# Nanobody mutations against ribosomal RNA small subunit methyltransferase G

The target is ribosomal RNA small subunit methyltransferase G from Chloroflexota.

Target sequence: MEDFKIAAGSMGIDLSPGQITQFEIYYQSLGDWNERVNLTSITERAEVFTKHFLDSLSCLIALPKLPKHVVDVGAGAGFPGLALKIAQPHIQLTLVESTGKKVKFLRFMVEELALENMTVLHNRAEEVGRLPAHRGRYDLALARAVAGLPVLAEYMLPLLKKGGLMLAQKGRDPGDEVRAAANALGILGGVHRRTLSVAVPNLKAERHLVLVKKMKETPKQYPRRAGTPAKKPIR

Starting nanobody, numbered sequentially: QVQLQESGGGLVQPGGSLRLSCAASGSIDWNSPFGWYRQAPGKQREPVAISTKRRYWAYAEPVKGRFTISRDNAQNKVYLQMNSLKPEDTAVYYCWLLIKRDGEDSWGQGTQVTVSS

All structures and outcomes here come from computation, not from laboratory measurement.

## Threonine in place of Ile50

The nanobody's Ile50, in CDR2, rests against target Thr21. Is threonine predicted to strengthen or weaken the complex?

It weakens it greatly, so Ile50 stays. No reliable binding arrangement emerges, perhaps because the smaller, polar side chain covers Thr21 poorly.

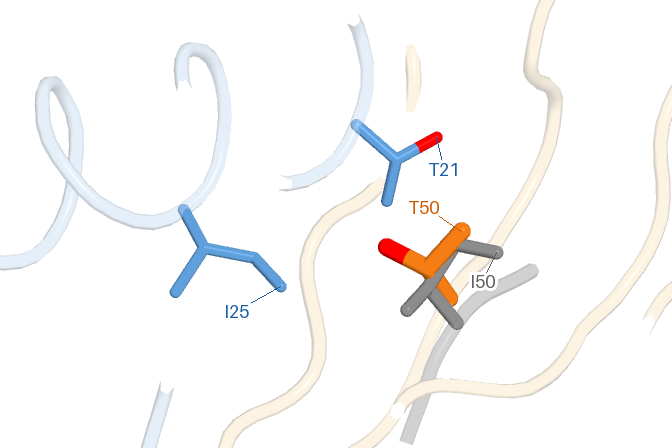
Threonine (orange) in place of Ile50 (gray), with target Thr21 and Ile25 (blue). Here and below, any dashes link polar atoms that lie close in one sampled model; the text goes by what most predictions agree on, which may be fewer bonds.

## Leucine, lysine, threonine and isoleucine in place of Thr52, Arg55, Trp96 and Asp102

In CDR2, Thr52 touches target Ile25 and hydrogen-bonds to Glu112, while Arg55 salt-bridges target Asp32. In CDR3, Trp96 covers target Gly18 and Thr21, and Asp102 grazes target Pro89. Is this candidate's predicted binding stronger or weaker?

Much weaker, and it is dropped. The complex cannot be modelled reliably, and no single mutation can be blamed.

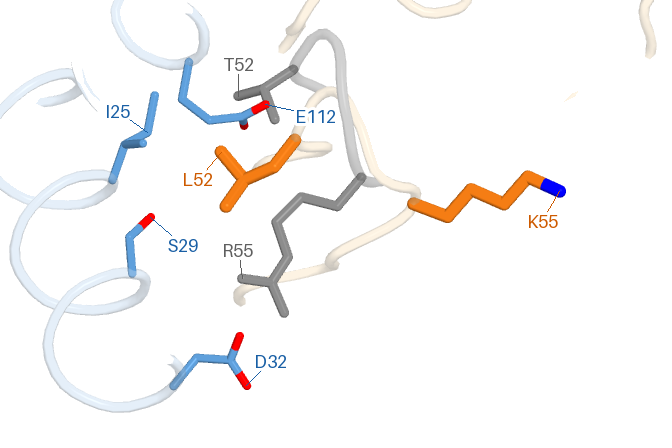
Leucine and lysine in place of Thr52 and Arg55, with target Ile25, Asp32 and Glu112.

## Tyrosine in place of Leu98

CDR3's Leu98 lies against target Gln22. What is the computed verdict on tyrosine?

Strongly detrimental, so leucine stays. Without a dependable structure, a poor fit for the larger ring in these surroundings is only a guess.

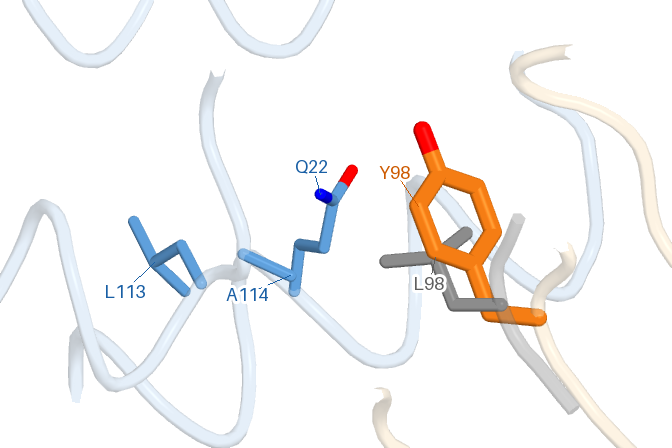
Tyrosine in place of Leu98, with target Gln22, Leu113 and Ala114.

## Serine in place of Arg101

CDR3's Arg101 only brushes target Glu116. Does serine strengthen or weaken the modelled complex?

It strengthens it and enters the working design. Serine also just brushes Glu116, but nanobody Asp105 gains a hydrogen bond to target Ser16, so the loop may settle differently.

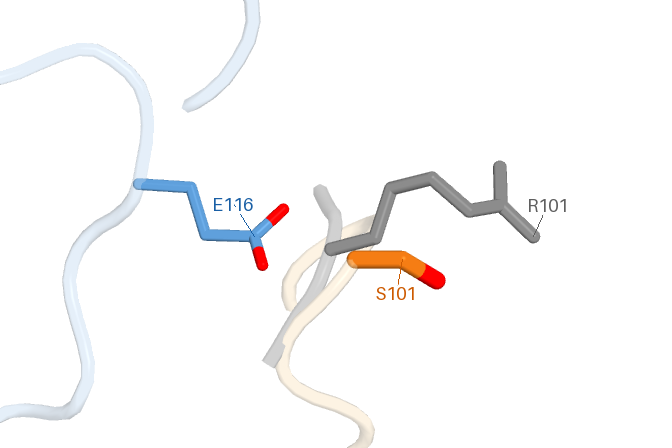
Serine in place of Arg101, with target Glu116.

## Threonine in place of Ile50, alongside Ser101

Nanobody Ile50 still meets target Thr21. With threonine, is predicted binding stronger or weaker?

Much weaker, so isoleucine remains. Again no trustworthy complex forms, suggesting that this nonpolar contact matters.

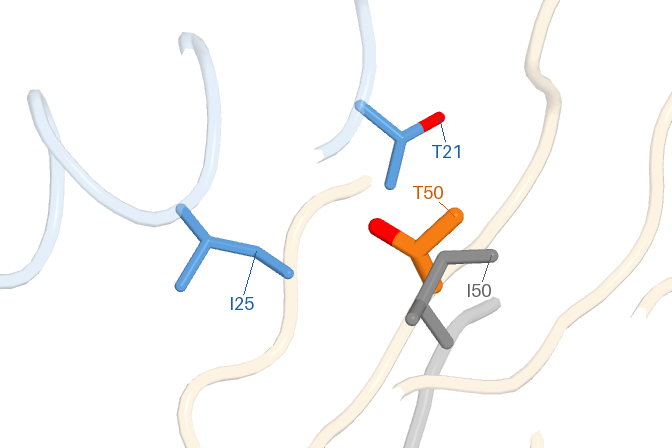
Threonine in place of Ile50, with target Thr21 and Ile25.

## Leucine in place of Pro33

CDR1's Pro33 sits against target Ile25. What is the predicted verdict on leucine?

Strongly beneficial, and it is kept. Leucine reaches target Gln22 and Ala114 as well as Ile25. Its broader nonpolar coverage probably outweighs losses elsewhere, including framework Gln44's packing against target Glu2.

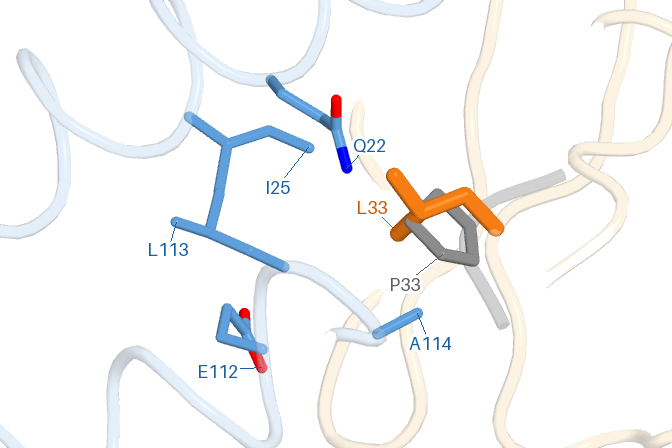
Leucine in place of Pro33, with target Gln22, Ile25 and Ala114.

## Tyrosine in place of Leu98, alongside Leu33

Nanobody Leu98 now only skims target Gln22, Leu113 and Ala114. Does tyrosine strengthen or weaken the predicted complex?

It weakens it greatly and is discarded. Tyrosine contacts Gln22 and Ala114 and hydrogen-bonds to Gln22, none of which explains the loss.

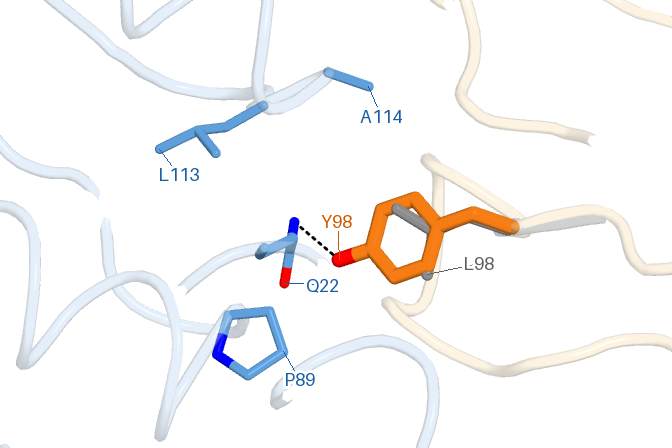
Tyrosine in place of Leu98, with target Gln22, Pro89, Leu113 and Ala114.

## Valine, tyrosine, alanine and lysine in place of Ser32, Leu98, Lys100 and Ser101

CDR1's Ser32 grazes target Ala114. In CDR3, Leu98 and Ser101 have their light contacts, while Lys100 lies against target Ala114 and Glu116. Is this candidate's predicted binding stronger or weaker?

Stronger, and all four mutations join the working design. Val32 still grazes target Ala114, Tyr98 covers target Gly18 and Gln22, Ala100 meets target Ala114, and Lys101 salt-bridges target Glu116. Nanobody Asn31 gains a hydrogen bond to Glu116, though nanobody Lys53 loses its bridge to target Glu111. The changed neighbours may let tyrosine fit, but no mutation earns individual credit.

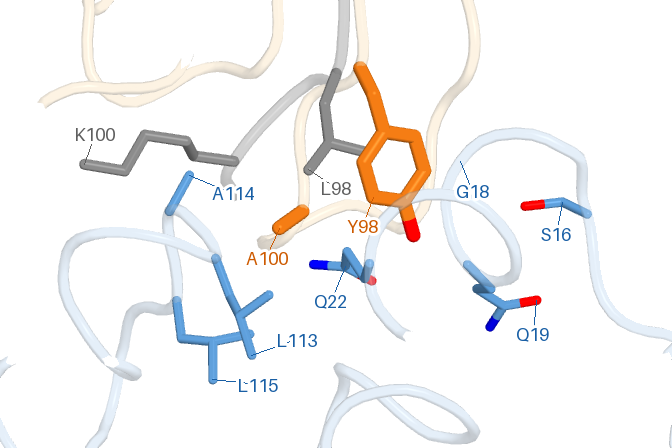
Alanine and tyrosine in place of Lys100 and Leu98, with target Gly18, Gln22 and Ala114.

## Threonine, glycine, glycine and arginine in place of Arg54, Arg55, Trp57 and Lys101

CDR2's Arg54 touches target Phe108 and Glu112 and salt-bridges Glu111. Nanobody Arg55 and Trp57 now lack stable contacts, and Lys101 pairs with target Glu116. What is the computed verdict on these mutations?

Detrimental, so none is kept. Thr54 hardly reaches target Glu112, while Arg101 preserves the bridge to target Glu116. The glycines may loosen CDR2, though their effect is not isolated.

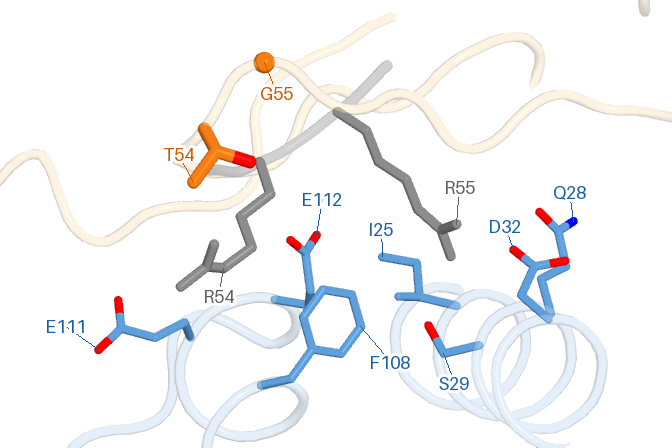
Threonine and glycine in place of Arg54 and Arg55, with target Phe108, Glu111 and Glu112.

## Aspartate, phenylalanine, leucine and leucine in place of Asn31, Leu33, Ile50 and Ala100

CDR1's Asn31 hydrogen-bonds to target Glu116 and the Ala114 backbone. Nanobody Leu33, Ile50 and Ala100 touch target Ile25, Thr21 and Ala114, respectively. Do these mutations strengthen or weaken the modelled complex?

They weaken it greatly and are dropped. Phe33 and Leu100 reach more of the target, but Asp31 loses the hydrogen bonds and Leu50 scarcely meets target Thr21. Nanobody Tyr37 and Thr52 also lose hydrogen bonds. Crowding, or aspartate's repulsion by target Glu116, could contribute.

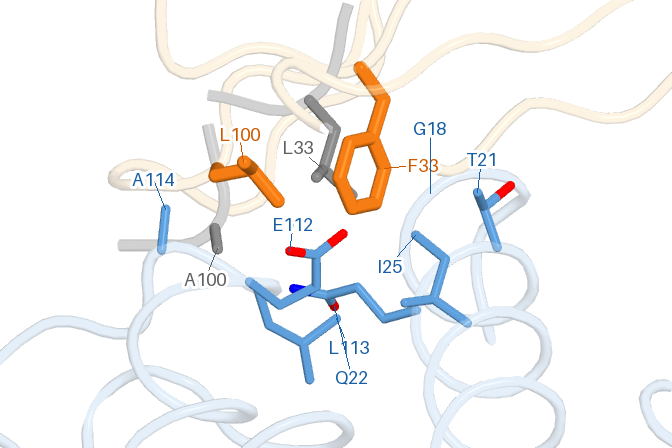
Phenylalanine and leucine in place of Leu33 and Ala100, with target Thr21, Gln22, Ile25 and Ala114.

## Tyrosine in place of Ala58

CDR2's Ala58 just reaches target Gln28. With tyrosine, is predicted binding stronger or weaker?

Neither; it is about equal, and alanine stays. The ring lies against target Glu24 and Gln28, polar surface that may offer little reward for burial.

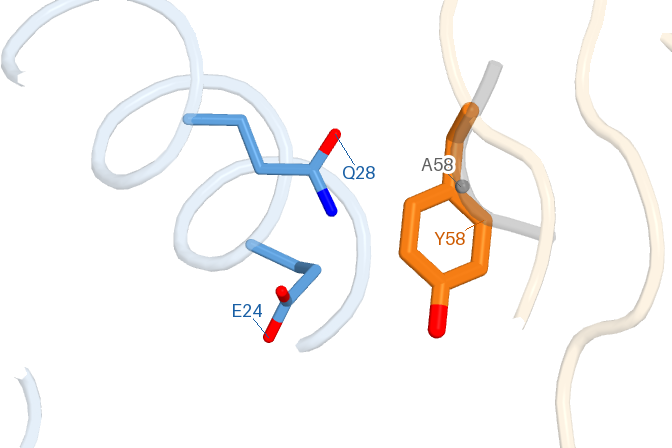
Tyrosine in place of Ala58, with target Glu24 and Gln28.

## Lysine in place of Tyr98

Nanobody Tyr98 covers target Gly18 and Gln22. What is the predicted verdict on lysine?

Strongly detrimental, so tyrosine stays. Lysine touches the same residues, but nanobody Asn31, Trp96 and Asp105 lose interactions with target Glu116, Thr21 and Pro17, respectively. An unpaired charge may be costly here.

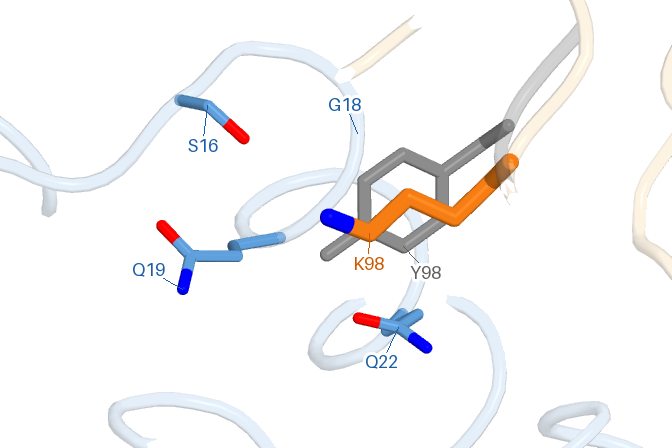
Lysine in place of Tyr98, with target Gly18 and Gln22.

## Isoleucine, phenylalanine, leucine and alanine in place of Leu33, Trp57, Tyr98 and Gly103

Nanobody Leu33 meets target Ile25, Trp57 has no lasting partner, Tyr98 covers target Gly18 and Gln22, and CDR3's Gly103 grazes target Pro89. Do these mutations strengthen or weaken the predicted complex?

They weaken it greatly and are discarded. Ile33 and Ala103 gain packing, but Leu98 misses target Gly18, and nanobody Asn31 and Asp105 lose the same interactions as with Lys98. The loop may now depend on tyrosine, though the other mutations could share the blame.

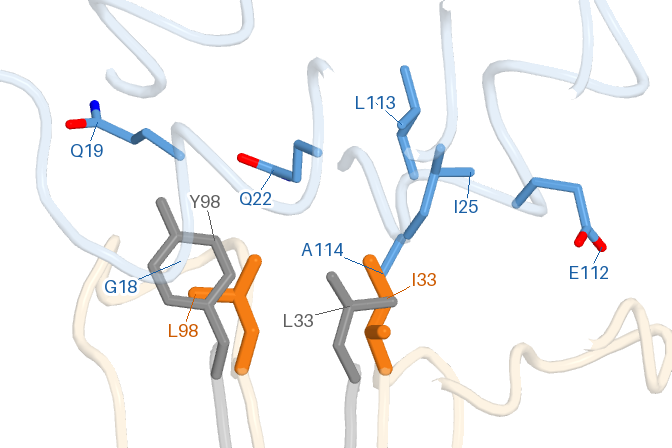
Isoleucine and leucine in place of Leu33 and Tyr98, with target Gly18, Gln22 and Ile25.

## Asparagine in place of Asp105

CDR3's Asp105 touches target Pro17 and hydrogen-bonds to Ser16 and the Gly18 backbone. With asparagine, is predicted binding stronger or weaker?

About equal, so aspartate remains. Asparagine keeps the hydrogen bonds, suggesting that the charge is dispensable.

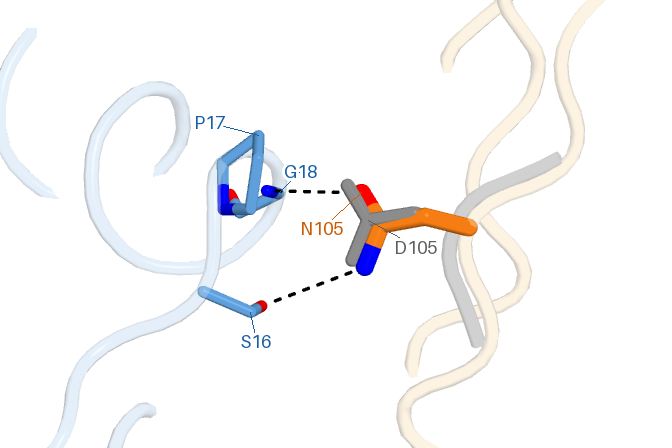
Asparagine in place of Asp105, with target Ser16, Pro17 and Gly18.

## Threonine in place of Arg54

Nanobody Arg54 contacts target Phe108 and Glu112 and salt-bridges Glu111. What is the computed verdict on threonine alone?

Neutral, leaving the working design unchanged. Threonine hydrogen-bonds to Glu112, and the lost bridge appears expendable. The earlier setback involving Thr54 therefore probably depends on its companion mutations.

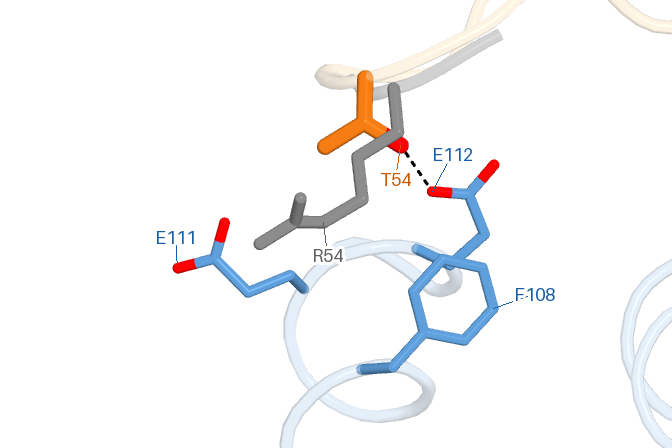
Threonine in place of Arg54, with target Phe108, Glu111 and Glu112.

## What this target wants

The best design carries Val32, Leu33, Tyr98, Ala100 and Lys101, and is predicted to bind far better than the start.

Final sequence: QVQLQESGGGLVQPGGSLRLSCAASGSIDWNVLFGWYRQAPGKQREPVAISTKRRYWAYAEPVKGRFTISRDNAQNKVYLQMNSLKPEDTAVYYCWLYIAKDGEDSWGQGTQVTVSS

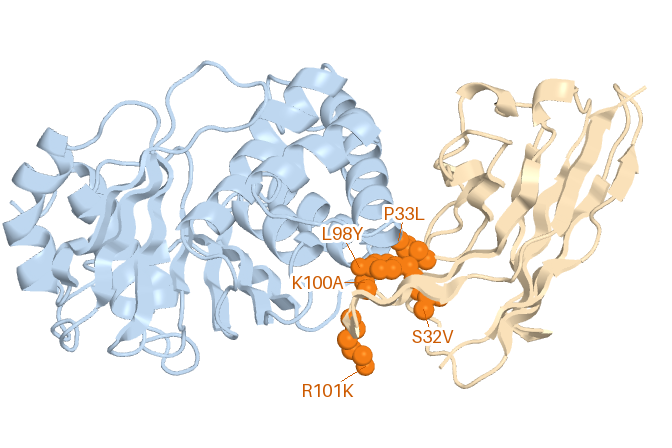
The final complex, with the target pale blue, the nanobody pale orange and mutated side chains as orange spheres.

The predictions favor close coverage of the target helix from Pro17 to Ile25 by nanobody Leu33, Tyr37, Ile50, Trp96, Tyr98 and Trp107. The clearest preferences are nonpolar: leucine at 33 and isoleucine at 50. Tyrosine at 98 is favored only in the company of Val32, Ala100 and Lys101.

Around this core, the favored design uses polar partners: Asn31 and positively charged Lys101 for target Glu116, Thr52 for target Glu112, and aspartate at 105, where asparagine also serves, for target Ser16 and Gly18.

The predictions argue against threonine at 50, lysine at 98, and the combinations that bring glycines into CDR2 or extra bulk to 33 and 100. Added contact alone, as with tyrosine at 58, does not ensure stronger predicted binding.